The nanobody in this study covered a patch of the toxin RelG, from Aminivibrio, made of a short strand and the helices beside it. Hydrophobic side chains filled the middle of the patch, and positively charged lysines and arginines stood around its rim.

The target sequence: MSPTYSVSIKKDAVKAIAAFDRTYQRRIAEVLRTLASDPRPRGCAPLKGIPDTWRVRVGDIRIVYEINDSVLLVHVVRIAHRRDVCRKL

The starting nanobody: EVQLVESGGGLVQAGGSLGLSCSASGLDFFMNTMGWYRQAPGKQREFVARIDPSGNTDYADTVKGRFTISRDNAKNTVYLQMNSLKPEDTAVYYCSSEDLSRNRYWGQGTLVTVSS

Co-folded model of the target and the binder:
């Protein structure tokens, strides 16, 4: 039985989600829901040089998140189009 | 089907403490602003507290410093810890949820009675 992670979302990421249309909002929510039960799903990758930080994709959207296995936390740090992510984490 | 189910209501003496919880299903809890409202007999429902997806909180002036809202996204549960209770806090307490489209959902309510 896999533990369930708590998913929290940084303020700027909440704003980013709100700015997408409902179709993308729904797709992002589905991926984030999956992270609660499987924080390292197929297709995720670690961010180079940044500890405990991972990314997954939803179409052209990149979701950047941190995993803390000690407290079962997934913290969503950034959601943006692929091209826009590299400057702000 | 969205369901919000409050629990923890009851009778407590003035100056006492009580913790409420609200279990949510049928919604993307971690993306919703969760809140507590209350309605005393003969009065309109009034805002008590809210907590957004990033953990930022807001409180009615009448409860600041005495009440604490928190959330556990792994359990799809929002809590209201009520300390230093007064008879004026007597009301039915309702859990609320607001999604990004501003749809609002309500629980059935749980009665809190504060005796003097």
């Amino acid at each position: 039985m896999s533990p369930t992670y708590s998913v929290s979302i940084k303020k700027d990421a909440v704003k980013a989600i709100a700015a997408f249309d409902r179709t993308y909002q729904r797709r992002i929510a589905e991926v984030l829901r999956t992270l609660a039960s499987d924080p390292r799903p197929r297709g995720c990758a670690p961010l180079k040089g940044i500890p405990d930080t991972w990314r997954v994709r939803v179409g052209d959207i990149r979701i950047v998140y941190e995993i803390n296995d000690s407290v079962l936390l997934v913290h969503v740090v950034r959601i943006a189009h692929r091209r826009d992510v590299c400057r702000k984490l | 089907e969205v369901q919000l189910v409050e629990s923890g209501g009851g009778l407590v003496q003035a100056g006492g403490s009580l913790g409420l919880s609200c279990s949510a299903s049928g919604l993307d809890f971690f993306m919703n602003t969760m809140g507590w409202y209350r309605q005393a007999p003969g009065k309109q429902r009034e805002f008590v507290a809210r907590i957004d997806p990033s953990g930022n909180t807001d409180y009615a002036d009448t409860v600041k410093g005495r009440f604490t809202i928190s959330r556990d996204n792994a359990k799809n549960t929002v809590y209201l810890q009520m300390n230093s209770l007064k008879p004026e806090d007597t009301a039915v307490y309702y859990c609320s949820s607001e999604d990004l489209s501003r749809n609002r959902y309500w629980g059935q309510g749980t009665l809190v009675t504060v005796s003097s």

Residues are numbered sequentially along each chain, not by an antibody scheme. At the start, the binder's CDR1 placed F30 and M31 against the hydrophobic middle, while D28 formed a salt bridge with target R33. From CDR2, P53 and S54 met target V14 and K11, and from CDR3, L100 reached target I17 and A18. In the framework, N73 hydrogen-bonded to the backbone of target V7, and A74 rested against target S6.

Every structure and every effect on binding described here came from computation, not from measurement. Each candidate was built on the best design so far, called the template, and compared with it.

## Candidate 1: S54->Y

The swap S54->Y in CDR2 underperformed in silico. The small serine had sat against target K11, whereas the tyrosine variant could not be placed on the target with confidence. A large ring may be hard to fit so close to that lysine, though there were no reliable contacts to confirm this.

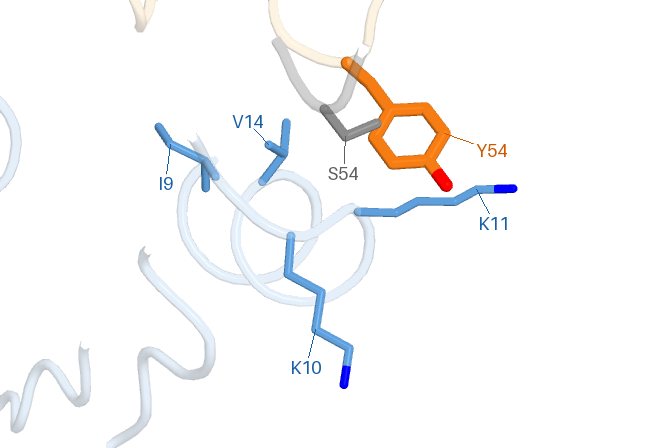
S54->Y near target K11 and V14, with the old side chain in gray, the new one in orange and the target's residues in blue. Throughout, dashed lines are the polar contacts of just the one model drawn; the description keeps to bonds found in a majority of the models.

## Candidate 2: D28->A and F30->W

Predicted affinity fell when D28->A and F30->W were made together in CDR1. D28 had paired with target R33, and F30 had nestled among target V7, I9, A29, L32 and R33. The variant had no dependable binding geometry. Either losing the charge or crowding the hydrophobic site with a larger ring could have been responsible.

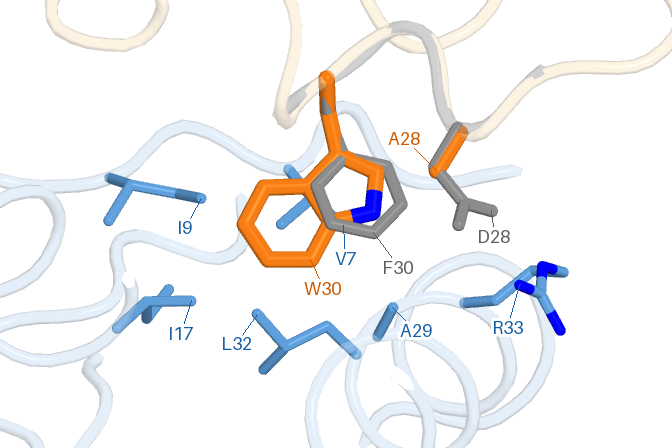
D28->A and F30->W, laid onto the earlier design's pose, with target V7, I9, A29, L32 and R33.

## Candidate 3: S54->N

S54->N was disfavored by the calculation. The serine's contact with target K11 gave way to an uncertain model of the complex. Asparagine is polar like serine and much smaller than tyrosine, so the two results together suggested that this position had little room to spare.

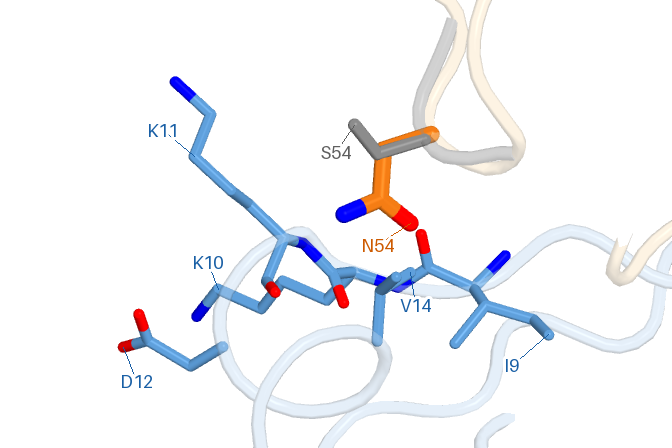
S54->N, laid onto the earlier design's pose, beside target K10, K11, D12 and V14.

## Candidate 4: D28->G

With D28->G alone, predicted affinity was lower. Glycine cannot make the aspartate's salt bridge to target R33, and no convincing complex emerged. Glycine also makes a backbone more flexible, so a looser CDR1 may have added to the cost of the missing charge.

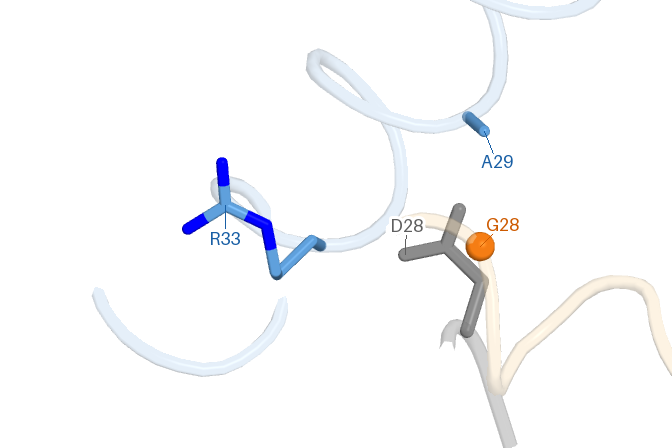
D28->G next to target A29 and R33.

## Candidate 5: L100->Y and S101->D

The CDR3 pair L100->Y and S101->D was inferior by the score. L100 had lain against target I17 and A18, while S101 only grazed target R22. The variant's placement was too uncertain to read new contacts from. A tyrosine hydroxyl could be awkward on a nonpolar surface, but the two swaps could not be judged separately.

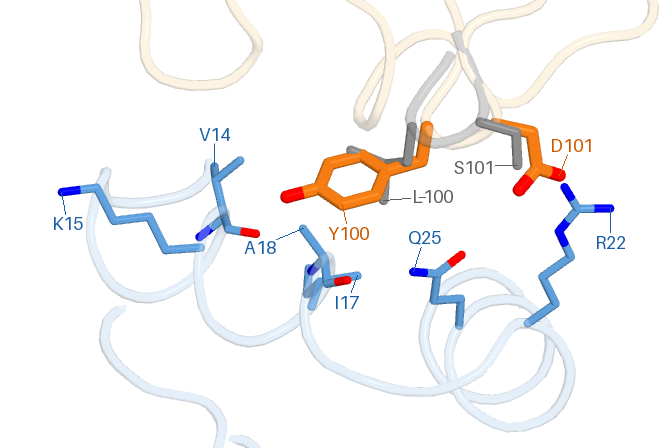
L100->Y and S101->D, laid onto the earlier design's pose, with target I17, A18, R22 and Q25.

## Candidate 6: L100->P

L100->P underperformed the template in silico. Leucine had covered target I17 and A18, and with proline the model found no trustworthy arrangement. Proline has a shorter reach and restricts the backbone, either of which might have drawn CDR3 away from the helix. The starting design remained the template.

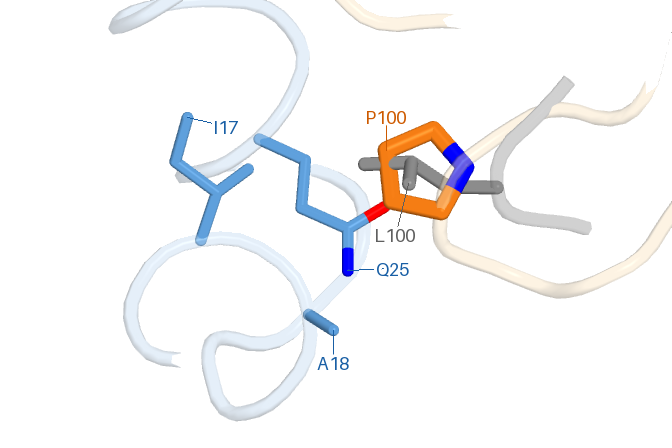
L100->P facing target I17, A18 and Q25.

## Candidate 7: N56->D

Predicted affinity rose with N56->D in CDR2. The asparagine had only brushed target K11, but the aspartate settled against it and formed a salt bridge. The two side chains are nearly the same shape, so the gain most likely came from placing a negative charge beside the lysine. This candidate became the template.

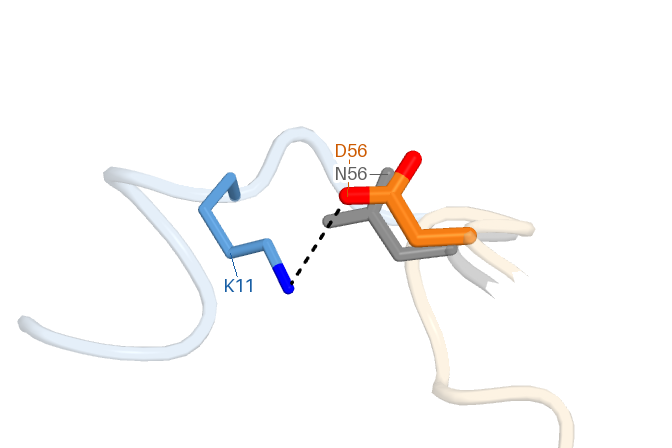
N56->D beside target K11.

## Candidate 8: D28->G

Tried on the new template, D28->G was strongly disfavored by the calculation. Once more, removing the partner of target R33 left the complex without a reliable model. The added salt bridge in CDR2 apparently could not make up for a glycine in CDR1.

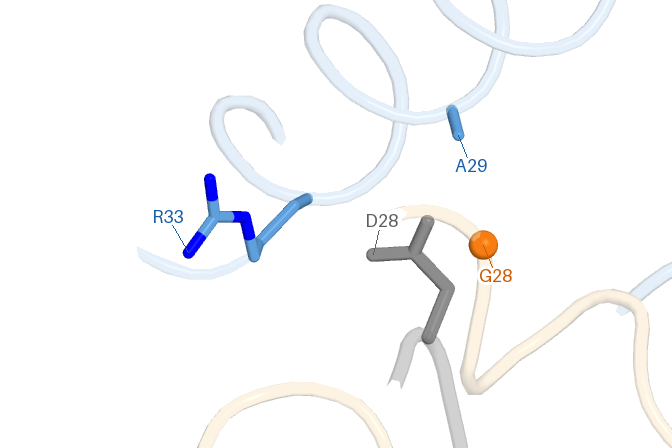
D28->G with target A29 and R33.

## Candidate 9: M31->L and R102->K

The combination of M31->L in CDR1 and R102->K in CDR3 was superior by the score. Methionine had touched target I17 and A29; leucine kept A29 and met I9 in place of I17. Position 102 made no lasting contact with the target as either arginine or lysine.

Branched, less flexible leucine may have suited the hydrophobic middle better, although this pair did not isolate its effect. Both swaps were carried forward.

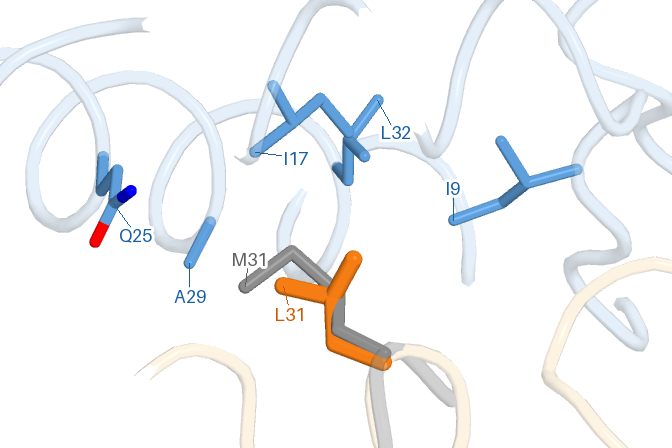
M31->L among target I9, I17, Q25, A29 and L32.

## Candidate 10: L31->M and D56->N

Predicted affinity fell sharply with the reversions L31->M and D56->N. Residue 31 moved from target I9 back to I17, and residue 56 lost its salt bridge to target K11. The binder's D52 lost a salt bridge to the same lysine, which suggested that the two aspartates had been holding it together. This candidate differed from the start only by K102, so that lysine alone could not sustain the earlier gains.

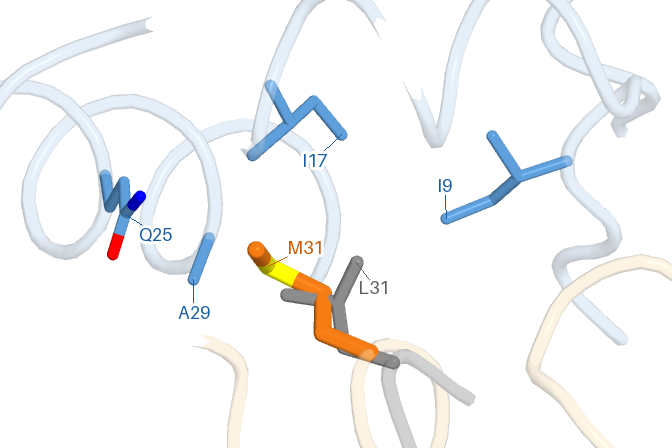
L31->M with target I9, I17, Q25 and A29.

## Candidate 11: D28->Q and S101->D

Together, D28->Q and S101->D were far inferior by the score. Glutamine leaned on target A29 but gave up the salt bridge to R33. D101 turned a glancing contact with target R22 into a salt bridge, while the neighboring L100 lost its hold on target I17. A new ion pair at the rim evidently did not offset the other changes, though the cost could not be assigned to either swap.

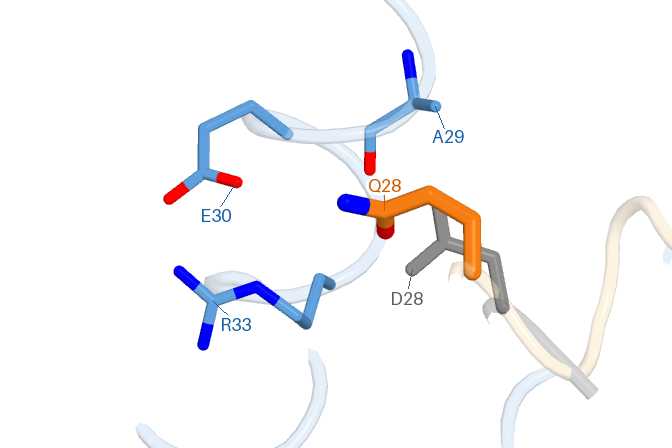
D28->Q near target A29, E30 and R33.

## Candidate 12: S101->K

S101->K lowered predicted affinity. The lysine made fuller contact with target R22 than serine had, but this brought two positive charges together. Elsewhere, the binder's F30 lost contact with target V7. Repulsion at the rim may have shifted the binder slightly on the patch.

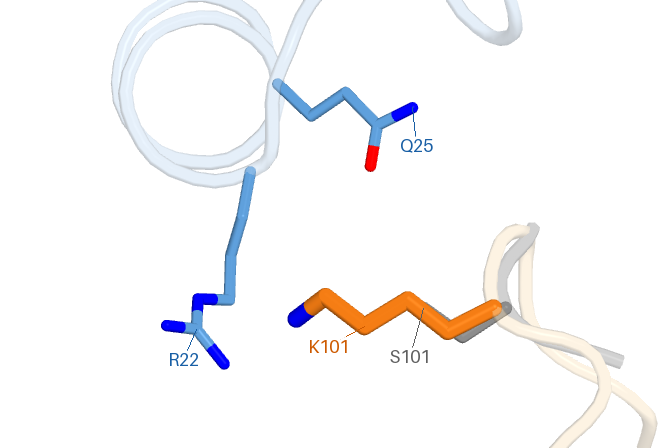
S101->K next to target R22 and Q25.

## Candidate 13: L31->E

L31->E underperformed by a wide margin in silico. Leucine had sat against target I9 and A29, and the glutamate variant could not be docked with any certainty. Although target arginines lay nearby, this position faced nonpolar side chains, where shielding a charge from water is expected to be costly.

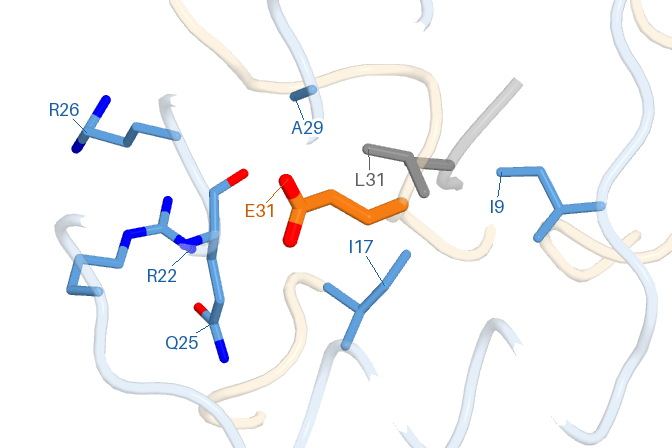
L31->E among target I9, I17, R22, R26 and A29.

## Candidate 14: L100->H

Predicted affinity was much lower with L100->H. In this template, leucine touched target I17, whereas histidine touched A18 instead. The binder's L31 moved from target I9 to I17, and its A74 left target S6. The polar imidazole ring was probably a poor cover for this hydrophobic stretch of helix.

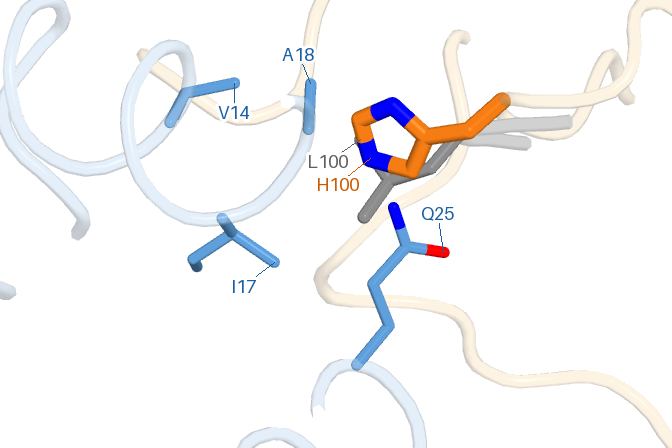
L100->H facing target V14, I17, A18 and Q25.

## Candidate 15: L31->Q

The calculation heavily disfavored L31->Q. The leucine's contacts with target I9 and A29 were again replaced by an unreliable model. Glutamine is neutral, so charge alone was unlikely to explain the glutamate result. Position 31 seemed to need a nonpolar side chain.

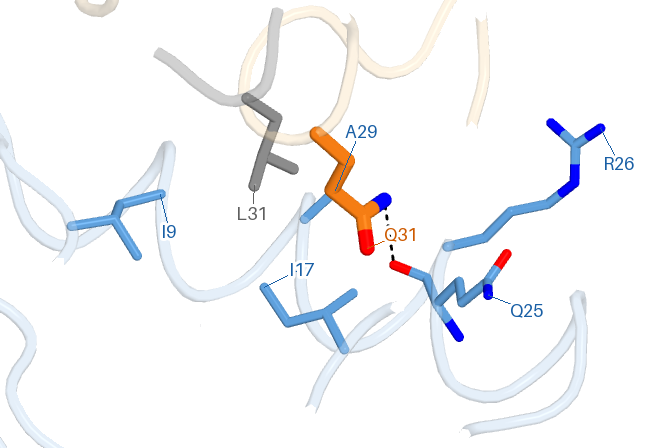
L31->Q with target I9, I17, Q25, R26 and A29.

## Candidate 16: F30->L and L100->F

The double swap F30->L and L100->F outperformed the template in silico. At position 30, the smaller leucine kept target V7 and L32 but let go of I9 and R33. At position 100, phenylalanine spread across target V14, I17, A18 and Q25, where leucine had reached only I17.

The broad, nonpolar ring offered a plausible reason for the gain, as it lacks the polar groups of histidine and tyrosine, but the two swaps were not separated here. L31 also moved from target I9 to I17, and A74 left S6. Both shifts had occurred with H100 too, so they did not explain the outcome by themselves. This candidate became the template.

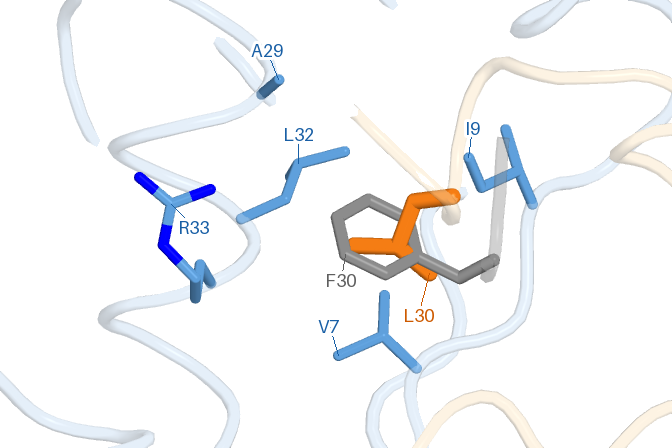
F30->L among target V7, I9, A29, L32 and R33.

## Candidate 17: P53->F

With P53->F in CDR2, predicted affinity dropped steeply. Proline had rested on target V14, and the phenylalanine variant yielded no credible complex. The large ring may have crowded the helix, and removing proline may also have relaxed a turn that positioned the loop beside target K11.

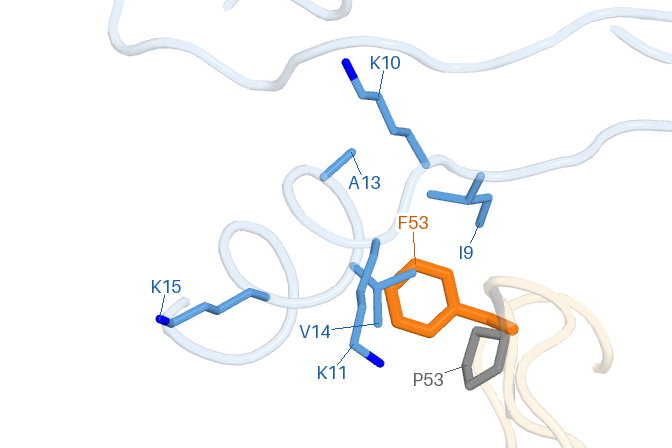
P53->F, laid onto the earlier design's pose, near target I9, K11, V14 and K15.

## Candidate 18: S54->A and F100->L

Combining S54->A with F100->L was inferior by the score. Alanine preserved the contact with target K11. Leucine retained target I17, A18 and Q25 but fell short of V14, and the binder's D28 gained a salt bridge to target R22. The result was consistent with a benefit from the phenylalanine ring, although the loss of the serine hydroxyl could also have contributed.

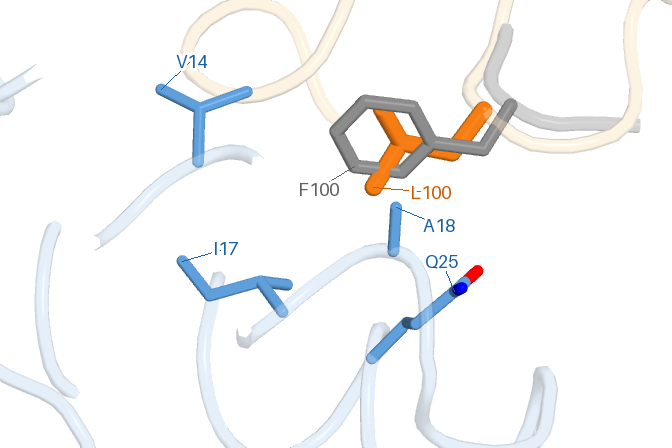
F100->L facing target V14, I17, A18 and Q25.

## Candidate 19: S101->K

On this template, S101->K was disfavored by the calculation. Serine had made no consistent contact with the target, and lysine only skimmed R22. The binder's L30 lost target V7, just as F30 had with the same swap earlier. A positive charge near that arginine again appeared to unsettle the interface.

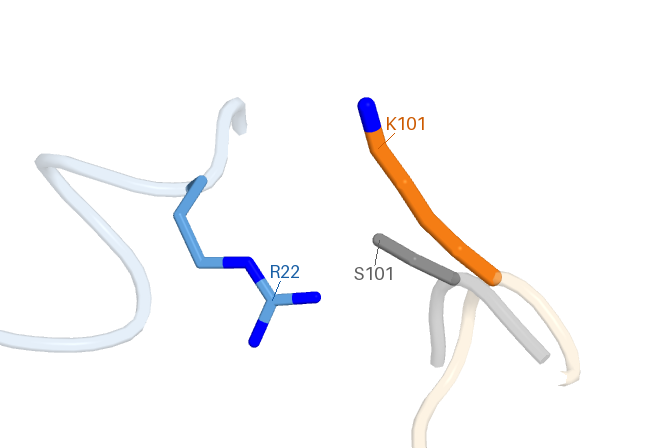
S101->K near target R22.

## The best design

Candidate 16 was the best overall, with a predicted affinity far higher than that of the start. It carried F30->L, M31->L, N56->D, L100->F and R102->K, and its interface was modelled with moderate confidence.

Its sequence: EVQLVESGGGLVQAGGSLGLSCSASGLDFLLNTMGWYRQAPGKQREFVARIDPSGDTDYADTVKGRFTISRDNAKNTVYLQMNSLKPEDTAVYYCSSEDFSKNRYWGQGTLVTVSS

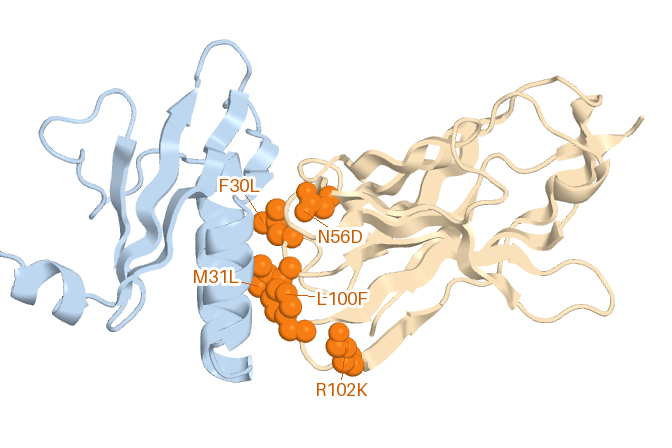
The whole final complex, with the target in pale blue, the binder in pale orange and the side chains that differ from the start as orange spheres.

## What this target wants

The predictions favored nonpolar side chains across the middle of the patch. In the best design, the binder's L30 lay against target V7 and L32, L31 against I17, Q25 and A29, and F100 across V14, I17, A18 and Q25. The evidence for hydrophobicity was clearest at position 31, while L30 and F100 were supported as a pair.

Near target K11, the calculation favored a negative charge at binder position 56, with compact P53 and S54 alongside. Framework N73 kept its hydrogen bond to the backbone of target V7. Aspartate also remained the preferred residue at position 28, although in the final model it rested on target A29 without its salt bridge to R33, so its role was less clear.

The swaps to avoid, by these predictions, were glutamate or glutamine at 31, histidine or proline at 100, glycine at 28, phenylalanine at 53, larger side chains at 54, and lysine at 101, close to target R22.